# A minibinder for a PD-(D/E)XK nuclease domain

A lone tryptophan marks the site we are studying, a patch of strands bordered by loops and a bit of helix. It belongs to our target, a PD-(D/E)XK nuclease domain-containing protein.

Target sequence: MGRETTTGRVLEEMILPALRRAGYTWTEQTCIGCRPGGRKHKVDLVVSREGQDRALLVSMKWQEASGTAEQKVPFEAMCLADALKEGSYGKAYLVLGGPGWTLRDWYVSGALQKRLVGADDVQVATLEAFVAKANQGKL

Starting binder, 84 residues: MTKSEKFEKLLEELETKGYTLSRMRGAFTSLVARYATIPELQKIPNEYVKEANEAETAEEAIAIILKKTKEAAEAVKKIEEAEQ

Folding the sequences together gives this model.
């Protein structure tokens, strides 16, 4: 394996197998347009299944120890909320992996989304919860 | 409805329903992801949507999405006909 990142390993070993077992299809590392401010917005997965009219977006953040990735969660949640506008996609997941999130409980509580415009369908989830939901076909 | 017919229906919607660019991008990207296992789409799935999603003007992006949706419908139709 030439994989150099923890996110890439998690994708291949945990997330994609769960999606495949539940009958999802996907594209990876997909540019879906622009973020607020004009930079390209690339998500880790665009996920679909027969019977879903609009795909889901999945972004992953990994933090092994407390650091700068924690500061990026609110920004990506806002970018995902913007991407969902006008029914463009059905839902977005922001998946937190690794043990280093000092704000993990607050992020997964839904409290961040209450401070954001249009974020009702942005879900912040732990990796473990996301994989469980994917295995159940309930994404 | 066949997979090619779904792309053909999407093309009609994109031409007639007055969607915003965001909605057009989302609809096209979603349909490509749903059928990412089709060989033509599977080979370059991100590139299939990339040109549309990175276009600089709305007019350019709309033209690309319409063209790519038509191309996808045609490619998928050939695969479906070969499978009969």
């Amino acid at each position: 394996m030439g994989r150099e990142t923890t996110t890439g390993r998690v994708l291949e070993e945990m997330i994609l197998p769960a999606l495949r077992r539940a009958g999802y299809t996907w594209t990876e590392q997909t540019c879906i347009g622009c973020r607020p401010g004009g930079r390209k917005h690339k998500v880790d997965l665009v996920v679909s299944r027969e019977g879903q009219d609009r795909a889901l977006l999945v972004s992953m953040k990994w933090q092994e120890a407390s650091g700068t990735a924690e500061q990026k969660v609110p920004f990506e949640a806002m970018c995902l909320a913007d991407a969902l506008k006008e029914g463009s996609y059905g839902k977005a997941y922001l998946v937190l992996g690794g043990p280093g999130w000092t704000l993990r409980d607050w992020y997964v509580s839904g409290a961040l989304q209450k401070r954001l415009v249009g974020a009702d369908d942005v879900q912040v989830a732990t990796l473990e919860a996301f994989v469980a939901k994917a295995n159940q076909g309930k994404l | 409805m066949t997979k090619s017919e779904k792309f053909e229906k999407l093309l009609e919607e994109l031409e007639t329903k007055g969607y915003t660019l965001s909605r057009m991008r989302g609809a096209f990207t979603s349909l490509v992801a749903r059928y990412a296992t089709i060989p033509e789409l599977q080979k370059i799935p991100n590139e299939y949507v990339k040109e549309a999603n990175e276009a600089e003007t709305a007019e350019e992006a709309i033209a690309i999405i319409l063209k790519k949706t038509k191309e996808a419908a045609e490619a998928v139709k050939k695969i479906e006909e070969a499978e009969q």

Every structure and binding effect here comes from computation rather than measurement.

The binder works mainly through its second helix, where T29, S30, A33 and R34 meet the target around T25, V46, Q52 and A55. Binder T20 and S22 hydrogen-bond to target E86 and S88, respectively. Each round changes the baseline, meaning the best design so far.

## Round 1: S22D

Problem: Does S22D make a worse predicted binder than the baseline?

Solution: No, it is predicted to bind about the same. Early in helix 2, aspartate only grazes target S88, where serine makes a backbone hydrogen bond, and binder T20 loses its bond to target E86. These bonds appear dispensable. We keep the baseline, as with any tie.

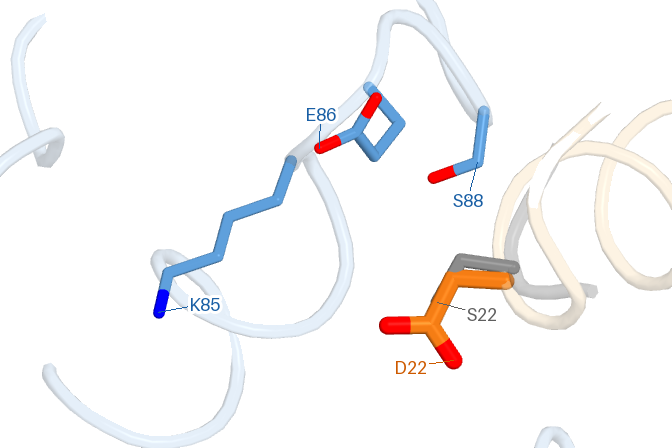
S22D beside target E86 and S88, with the old side chain gray, the new one orange and target residues blue. Here and below, any dashes link polar atoms that lie close in one sampled model; some don't hold up in repeat predictions, and the text doesn't count them.

## Round 2: S30W

Problem: After S30W, is the target held more or less avidly in the model?

Solution: Far less avidly, it seems. The serine nestles against target R54 and A55 and hydrogen-bonds to the A55 backbone. With tryptophan, the binder cannot be placed reliably, perhaps because the ring is too large for this spot.

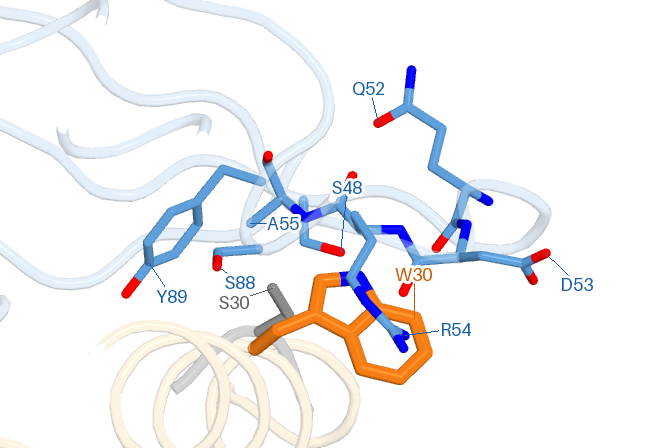
S30W laid onto the earlier pose, with target R54, A55 and Y89.

## Round 3: A33R

Problem: If the baseline acquires A33R, which way does predicted binding move?

Solution: Sharply downward, most likely. This helix 2 alanine rests on target V46 and makes a backbone hydrogen bond with target T25. Arginine yields no trustworthy complex; a long, charged side chain probably suits the greasy valine poorly.

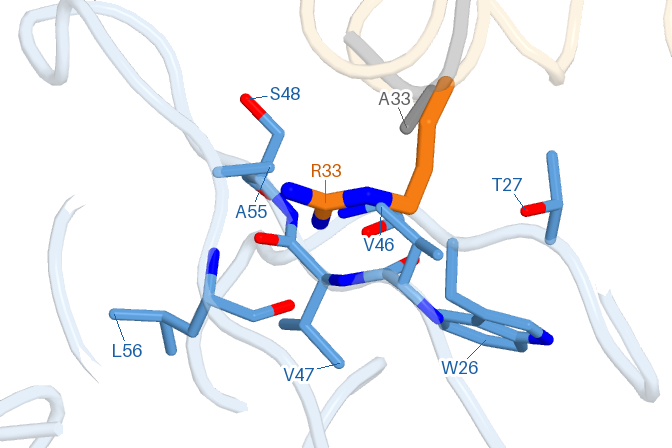
A33R laid onto the earlier pose, with target T25, W26 and V46.

## Round 4: S30K

Problem: Assume we introduce S30K. Is binding predicted to drop?

Solution: Yes, it is predicted to drop steeply. No dependable arrangement replaces serine's fit against target R54 and A55. Lysine is flexible but still long, and its positive charge may also be unwelcome beside that arginine.

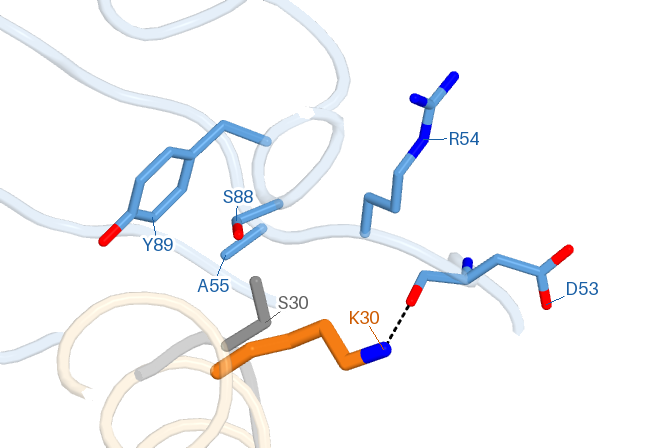
S30K with target D53, R54 and A55.

## Round 5: Y35F

Problem: Where does the Y35F variant land relative to the baseline?

Solution: Far below it, by prediction. In helix 2, tyrosine only brushes target E50, and phenylalanine brushes target T25 instead. Binder R34 loses its hydrogen bond to the target's Q52 backbone, although new contacts appear elsewhere. The hydroxyl may help seat the helix, but such light contacts hardly explain so large a loss.

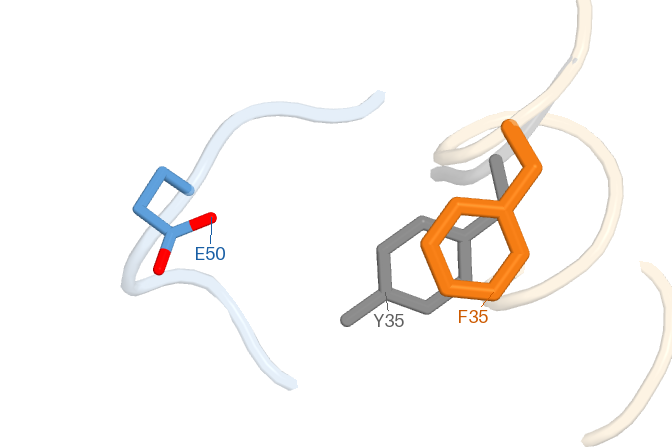
Y35F with target E50.

## Round 6: A36Y

Problem: Would A36Y disrupt modelled binding?

Solution: Yes, severe disruption is predicted. From the loop after helix 2, tyrosine presses against target W26 and T27, which alanine merely skims. Meanwhile binder T29 leaves target V46, and binder S22 loses its bond to target S88. The ring may gain its contact at the expense of the helix's fit.

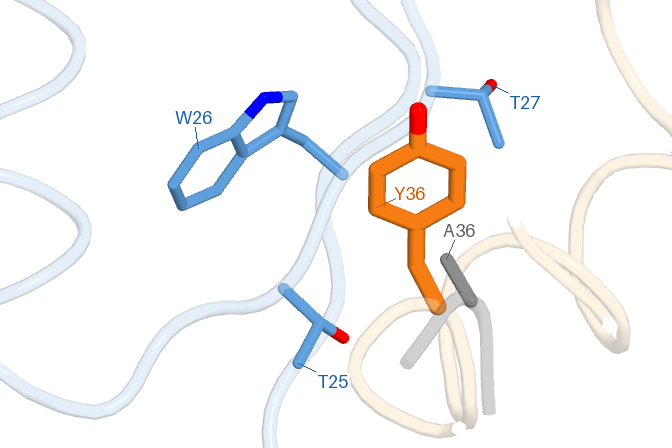
A36Y with target T25, W26 and T27.

## Round 7: A27D

Problem: Is the binder expected to be worse than the baseline after A27D?

Solution: Yes, it is expected to bind worse. Either residue has only glancing contact with target S88, but binder S22 loses its bond there and binder T29 comes away from target Y89. Aspartate is a poor helix former and may unsettle helix 2.

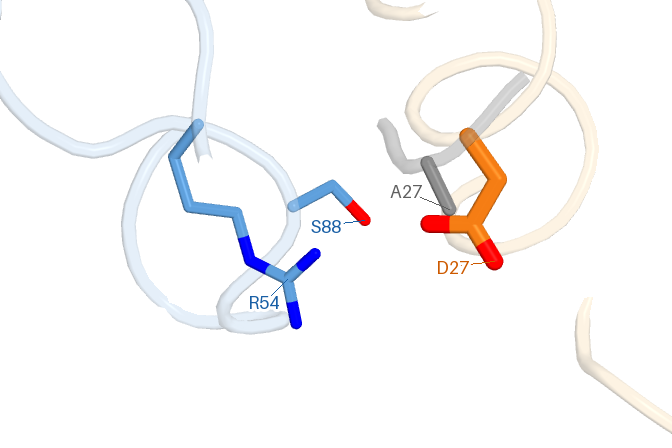
A27D with target R54 and S88.

## Round 8: E54D

Problem: With E54D, does the modelled binder hold on more or less avidly?

Solution: Apparently neither; predicted binding looks unchanged. Neither acid makes lasting target contact from helix 3, so shortening the side chain plausibly costs little. Binder R34 trades its bond to target Q52 for contact with target E50. The starting design remains our baseline.

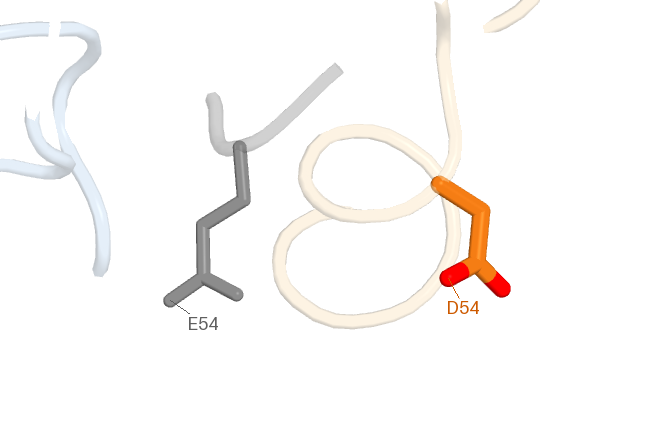
E54D, with the old binder laid onto the new pose and no target residue close enough to draw.

## Round 9: T29L

Problem: Suppose the baseline takes on T29L. In which direction does computed binding go?

Solution: Upward, most likely. Threonine lies against target V46 and Y89, whereas leucine reaches target T30 and I32, and binder R25 now also settles against that isoleucine. Replacing a polar, beta-branched residue with a nonpolar one that favors helices may suit both helix 2 and this fairly greasy surface. T29L joins the baseline.

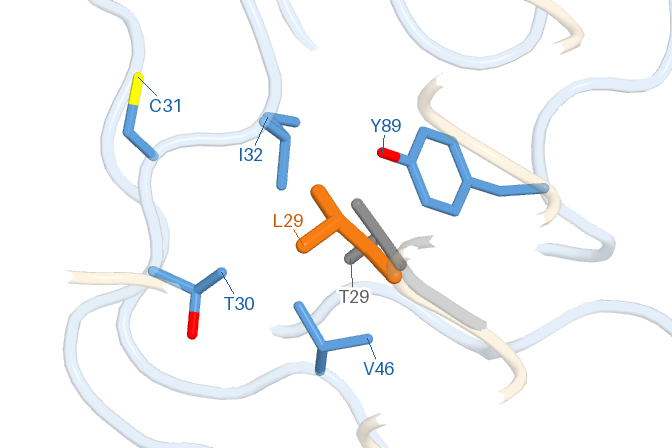
T29L with target T30, I32, V46 and Y89.

## Round 10: R25A

Problem: Say we make R25A. Is a fall in binding predicted?

Solution: Yes, a large fall is predicted. This helix 2 arginine lies along target I32 and G33, and with alanine no credible binding arrangement emerges. Arginine offers a long hydrocarbon stem as well as a charge, and that reach may be what matters here.

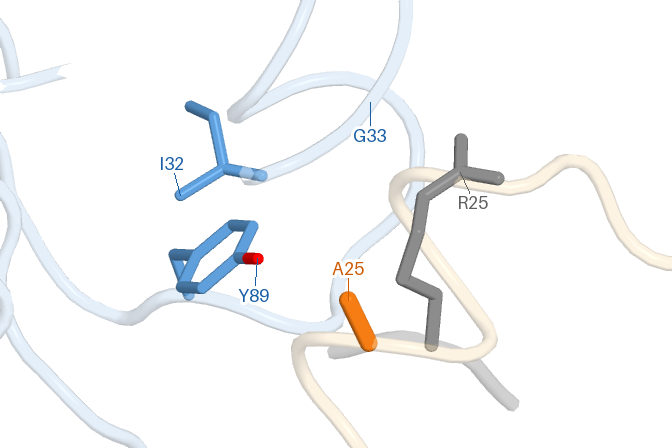
R25A with target I32, G33 and Y89.

## Round 11: A61E

Problem: Where does A61E stand against the baseline?

Solution: On par, in the prediction. Neither residue engages the target steadily from helix 4, which may be why the added charge is tolerated. A hydrogen bond from binder S22 to target S88 disappears, again without evident cost.

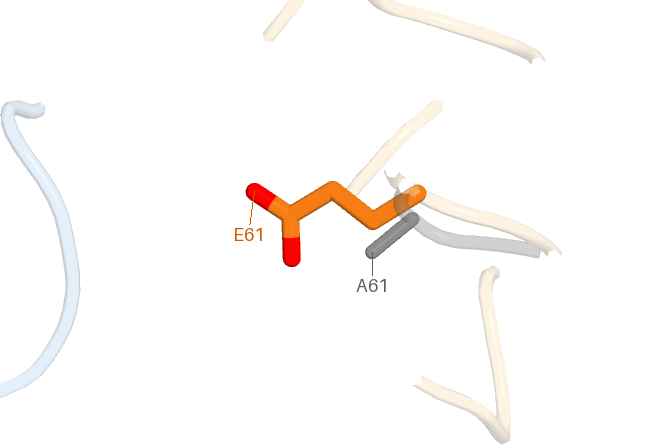
A61E, with no target residue near enough to draw.

## Round 12: S30D

Problem: Would S30D upset predicted binding?

Solution: Yes, binding is predicted to suffer badly. Aspartate preserves serine's contacts with target A55 and adds a hydrogen bond to target S48, but it leaves target R54 and the binder repositions. Bulky, positive and negative replacements all fare poorly, suggesting that this spot needs something small and neutral.

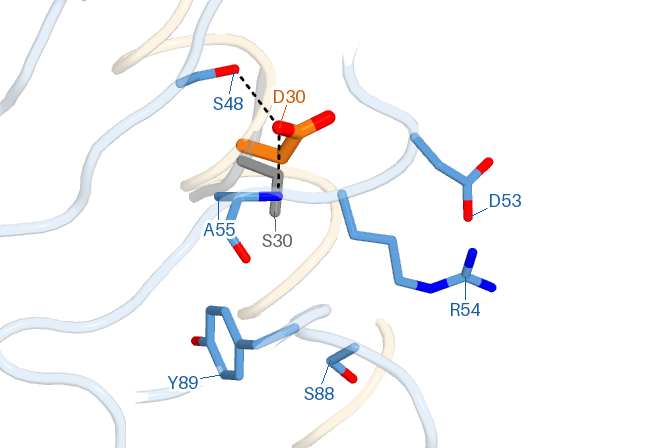
S30D with target S48, R54 and A55.

## Round 13: V32I

Problem: Does V32I leave us with a poorer predicted binder than the baseline?

Solution: No, it is computed to bind about equally. Both side chains just skim target T27 from helix 2, so the extra carbon seems to find little to do. Binder R25 and P45 lose close contact with target I32 and T27, respectively, with no clear penalty.

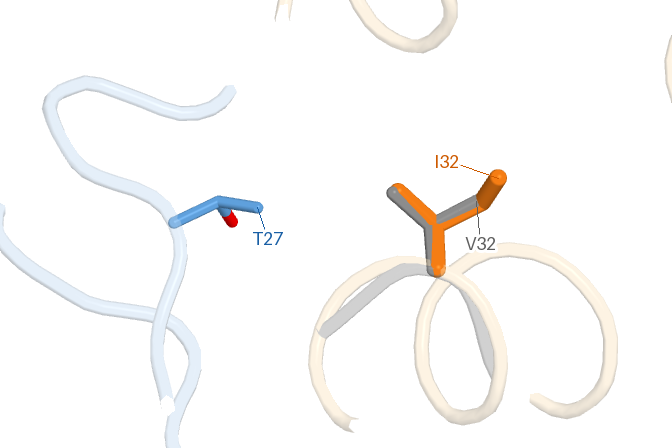
V32I with target T27.

## Round 14: A33L

Problem: After A33L, is modelled binding more avid or less?

Solution: More avid, it seems. Leucine retains the backbone bond to target T25 and extends alanine's side-chain contact from target V46 to T25, W26 and S48. It probably fills nonpolar space that alanine leaves open.

The binder also resettles. Its L29 meets target V46, and its S22 and R23 take over from T20 at target E86. A33L joins T29L in the baseline.

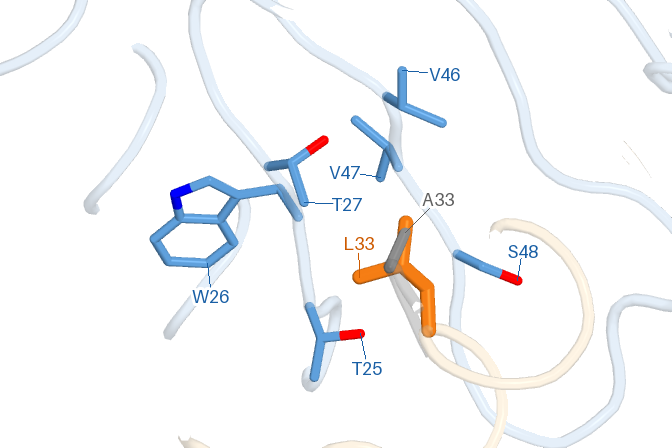
A33L with target T25, W26, V46 and S48.

## Round 15: R34K

Problem: Imagine the baseline gains R34K. Where does predicted binding move?

Solution: Probably nowhere; it stays flat. Lysine keeps the salt bridge to target D53 and the main-chain bond with target E50, while giving up arginine's hydrogen bonds to the target backbone at Q52 and D53. Positive charge may be the main thing this loop asks of helix 2. Arginine stays.

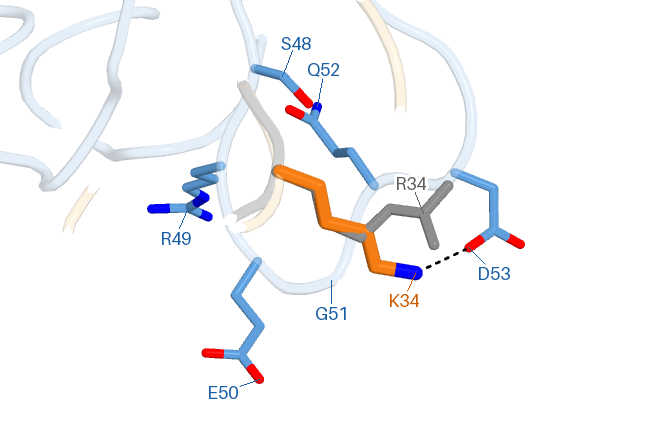
R34K with target E50, Q52 and D53.

## Round 16: P45D

Problem: Assume P45D is introduced. Should we expect binding to drop?

Solution: Yes, a heavy drop is expected. This helix 3 proline scarcely meets target T27, yet the aspartate variant has no reliable placement. That faint contact does not explain the result; proline's rigid ring may help shape the binder itself.

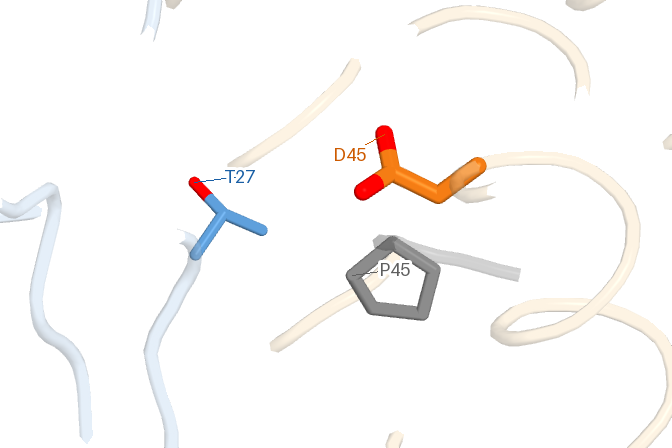
P45D with target T27.

## Round 17: L33S

Problem: Where does L33S rank beside the baseline?

Solution: Far below it in predicted binding. Serine keeps the backbone bond to target T25 but loses all of leucine's packing across the strands. Binder R23 and R34 also lose their main-chain bonds with target E86 and E50. Taken with alanine and arginine, this points to a preference for moderate nonpolar bulk.

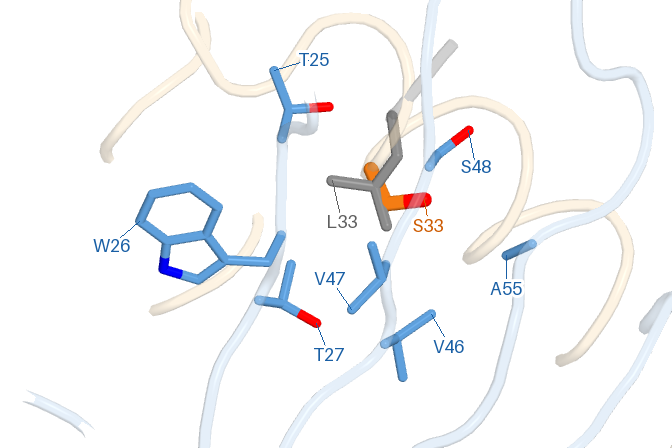
L33S with target T25, W26, V46 and S48.

## Round 18: S22A

Problem: Would S22A disturb computed binding?

Solution: No, it looks undisturbed in the model. Alanine sits against target E86 just as serine does, so the hydroxyl seems unnecessary. New contacts from binder V49 and N53 to target T30 and K40 bring no clear advantage, and serine stays.

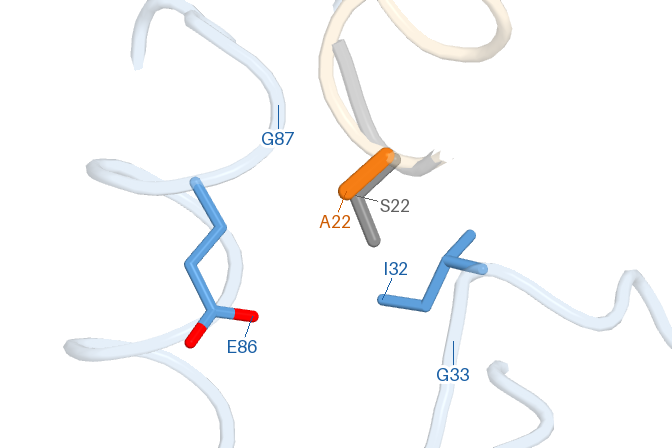
S22A with target E86 and G87.

## Round 19: L29A

Problem: After L29A, is the binder predicted to be worse than the baseline?

Solution: No, predicted binding is about the same. Alanine only grazes target V46, where leucine makes firm contact, while binder L33, V49 and N53 pick up contacts that may compensate. The earlier gain from T29L may therefore owe more to removing threonine than to adding bulk, though A33L has since altered the setting. Leucine stays.

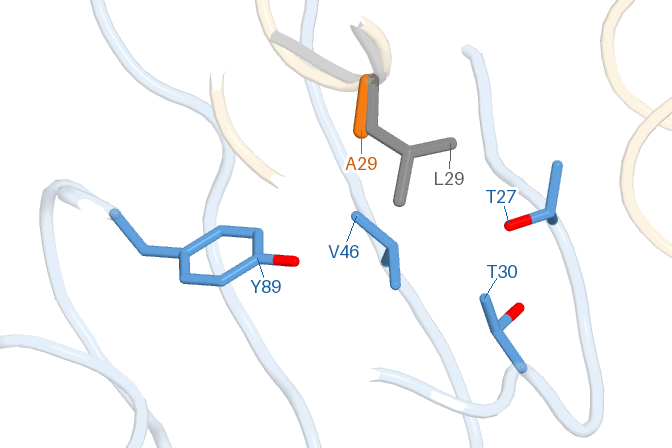
L29A with target T30, V46 and Y89.

## What this target wants

The best design of the series is T29L+A33L, with a confidently modelled interface and far better predicted binding than the start.

Final sequence: MTKSEKFEKLLEELETKGYTLSRMRGAFLSLVLRYATIPELQKIPNEYVKEANEAETAEEAIAIILKKTKEAAEAVKKIEEAEQ

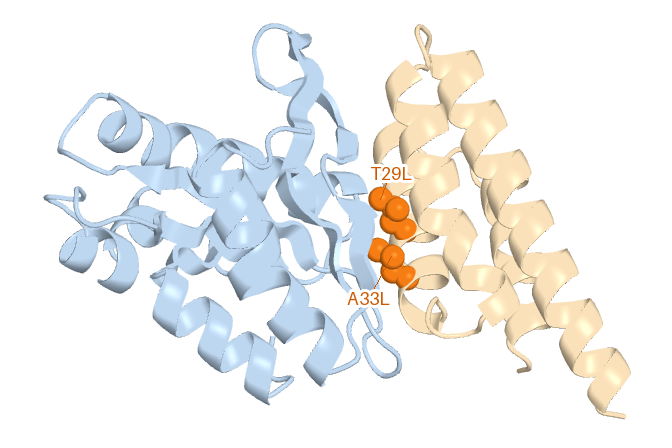
The whole final complex, target pale blue and binder pale orange, with the T29L+A33L side chains as orange spheres.

The predictions favor an interface carried by binder helix 2. They favor leucine at position 33, against target T25, W26, V46 and S48, and a small, neutral serine at 30, bonded to the target's A55 backbone. Position 25 prefers arginine to alanine alongside target I32. Position 34 accepts arginine or lysine opposite target D53, and position 29 does well with a nonpolar helix former, either leucine or alanine.

They also favor keeping binder A27, Y35, A36 and P45, although their direct contacts are modest, and they tolerate the changes tried at 22, 32, 54 and 61. What they warn against is bulk or charge at binder position 30, a polar or charged side chain at 33, aspartate at 27 or 45, and a large ring at 36.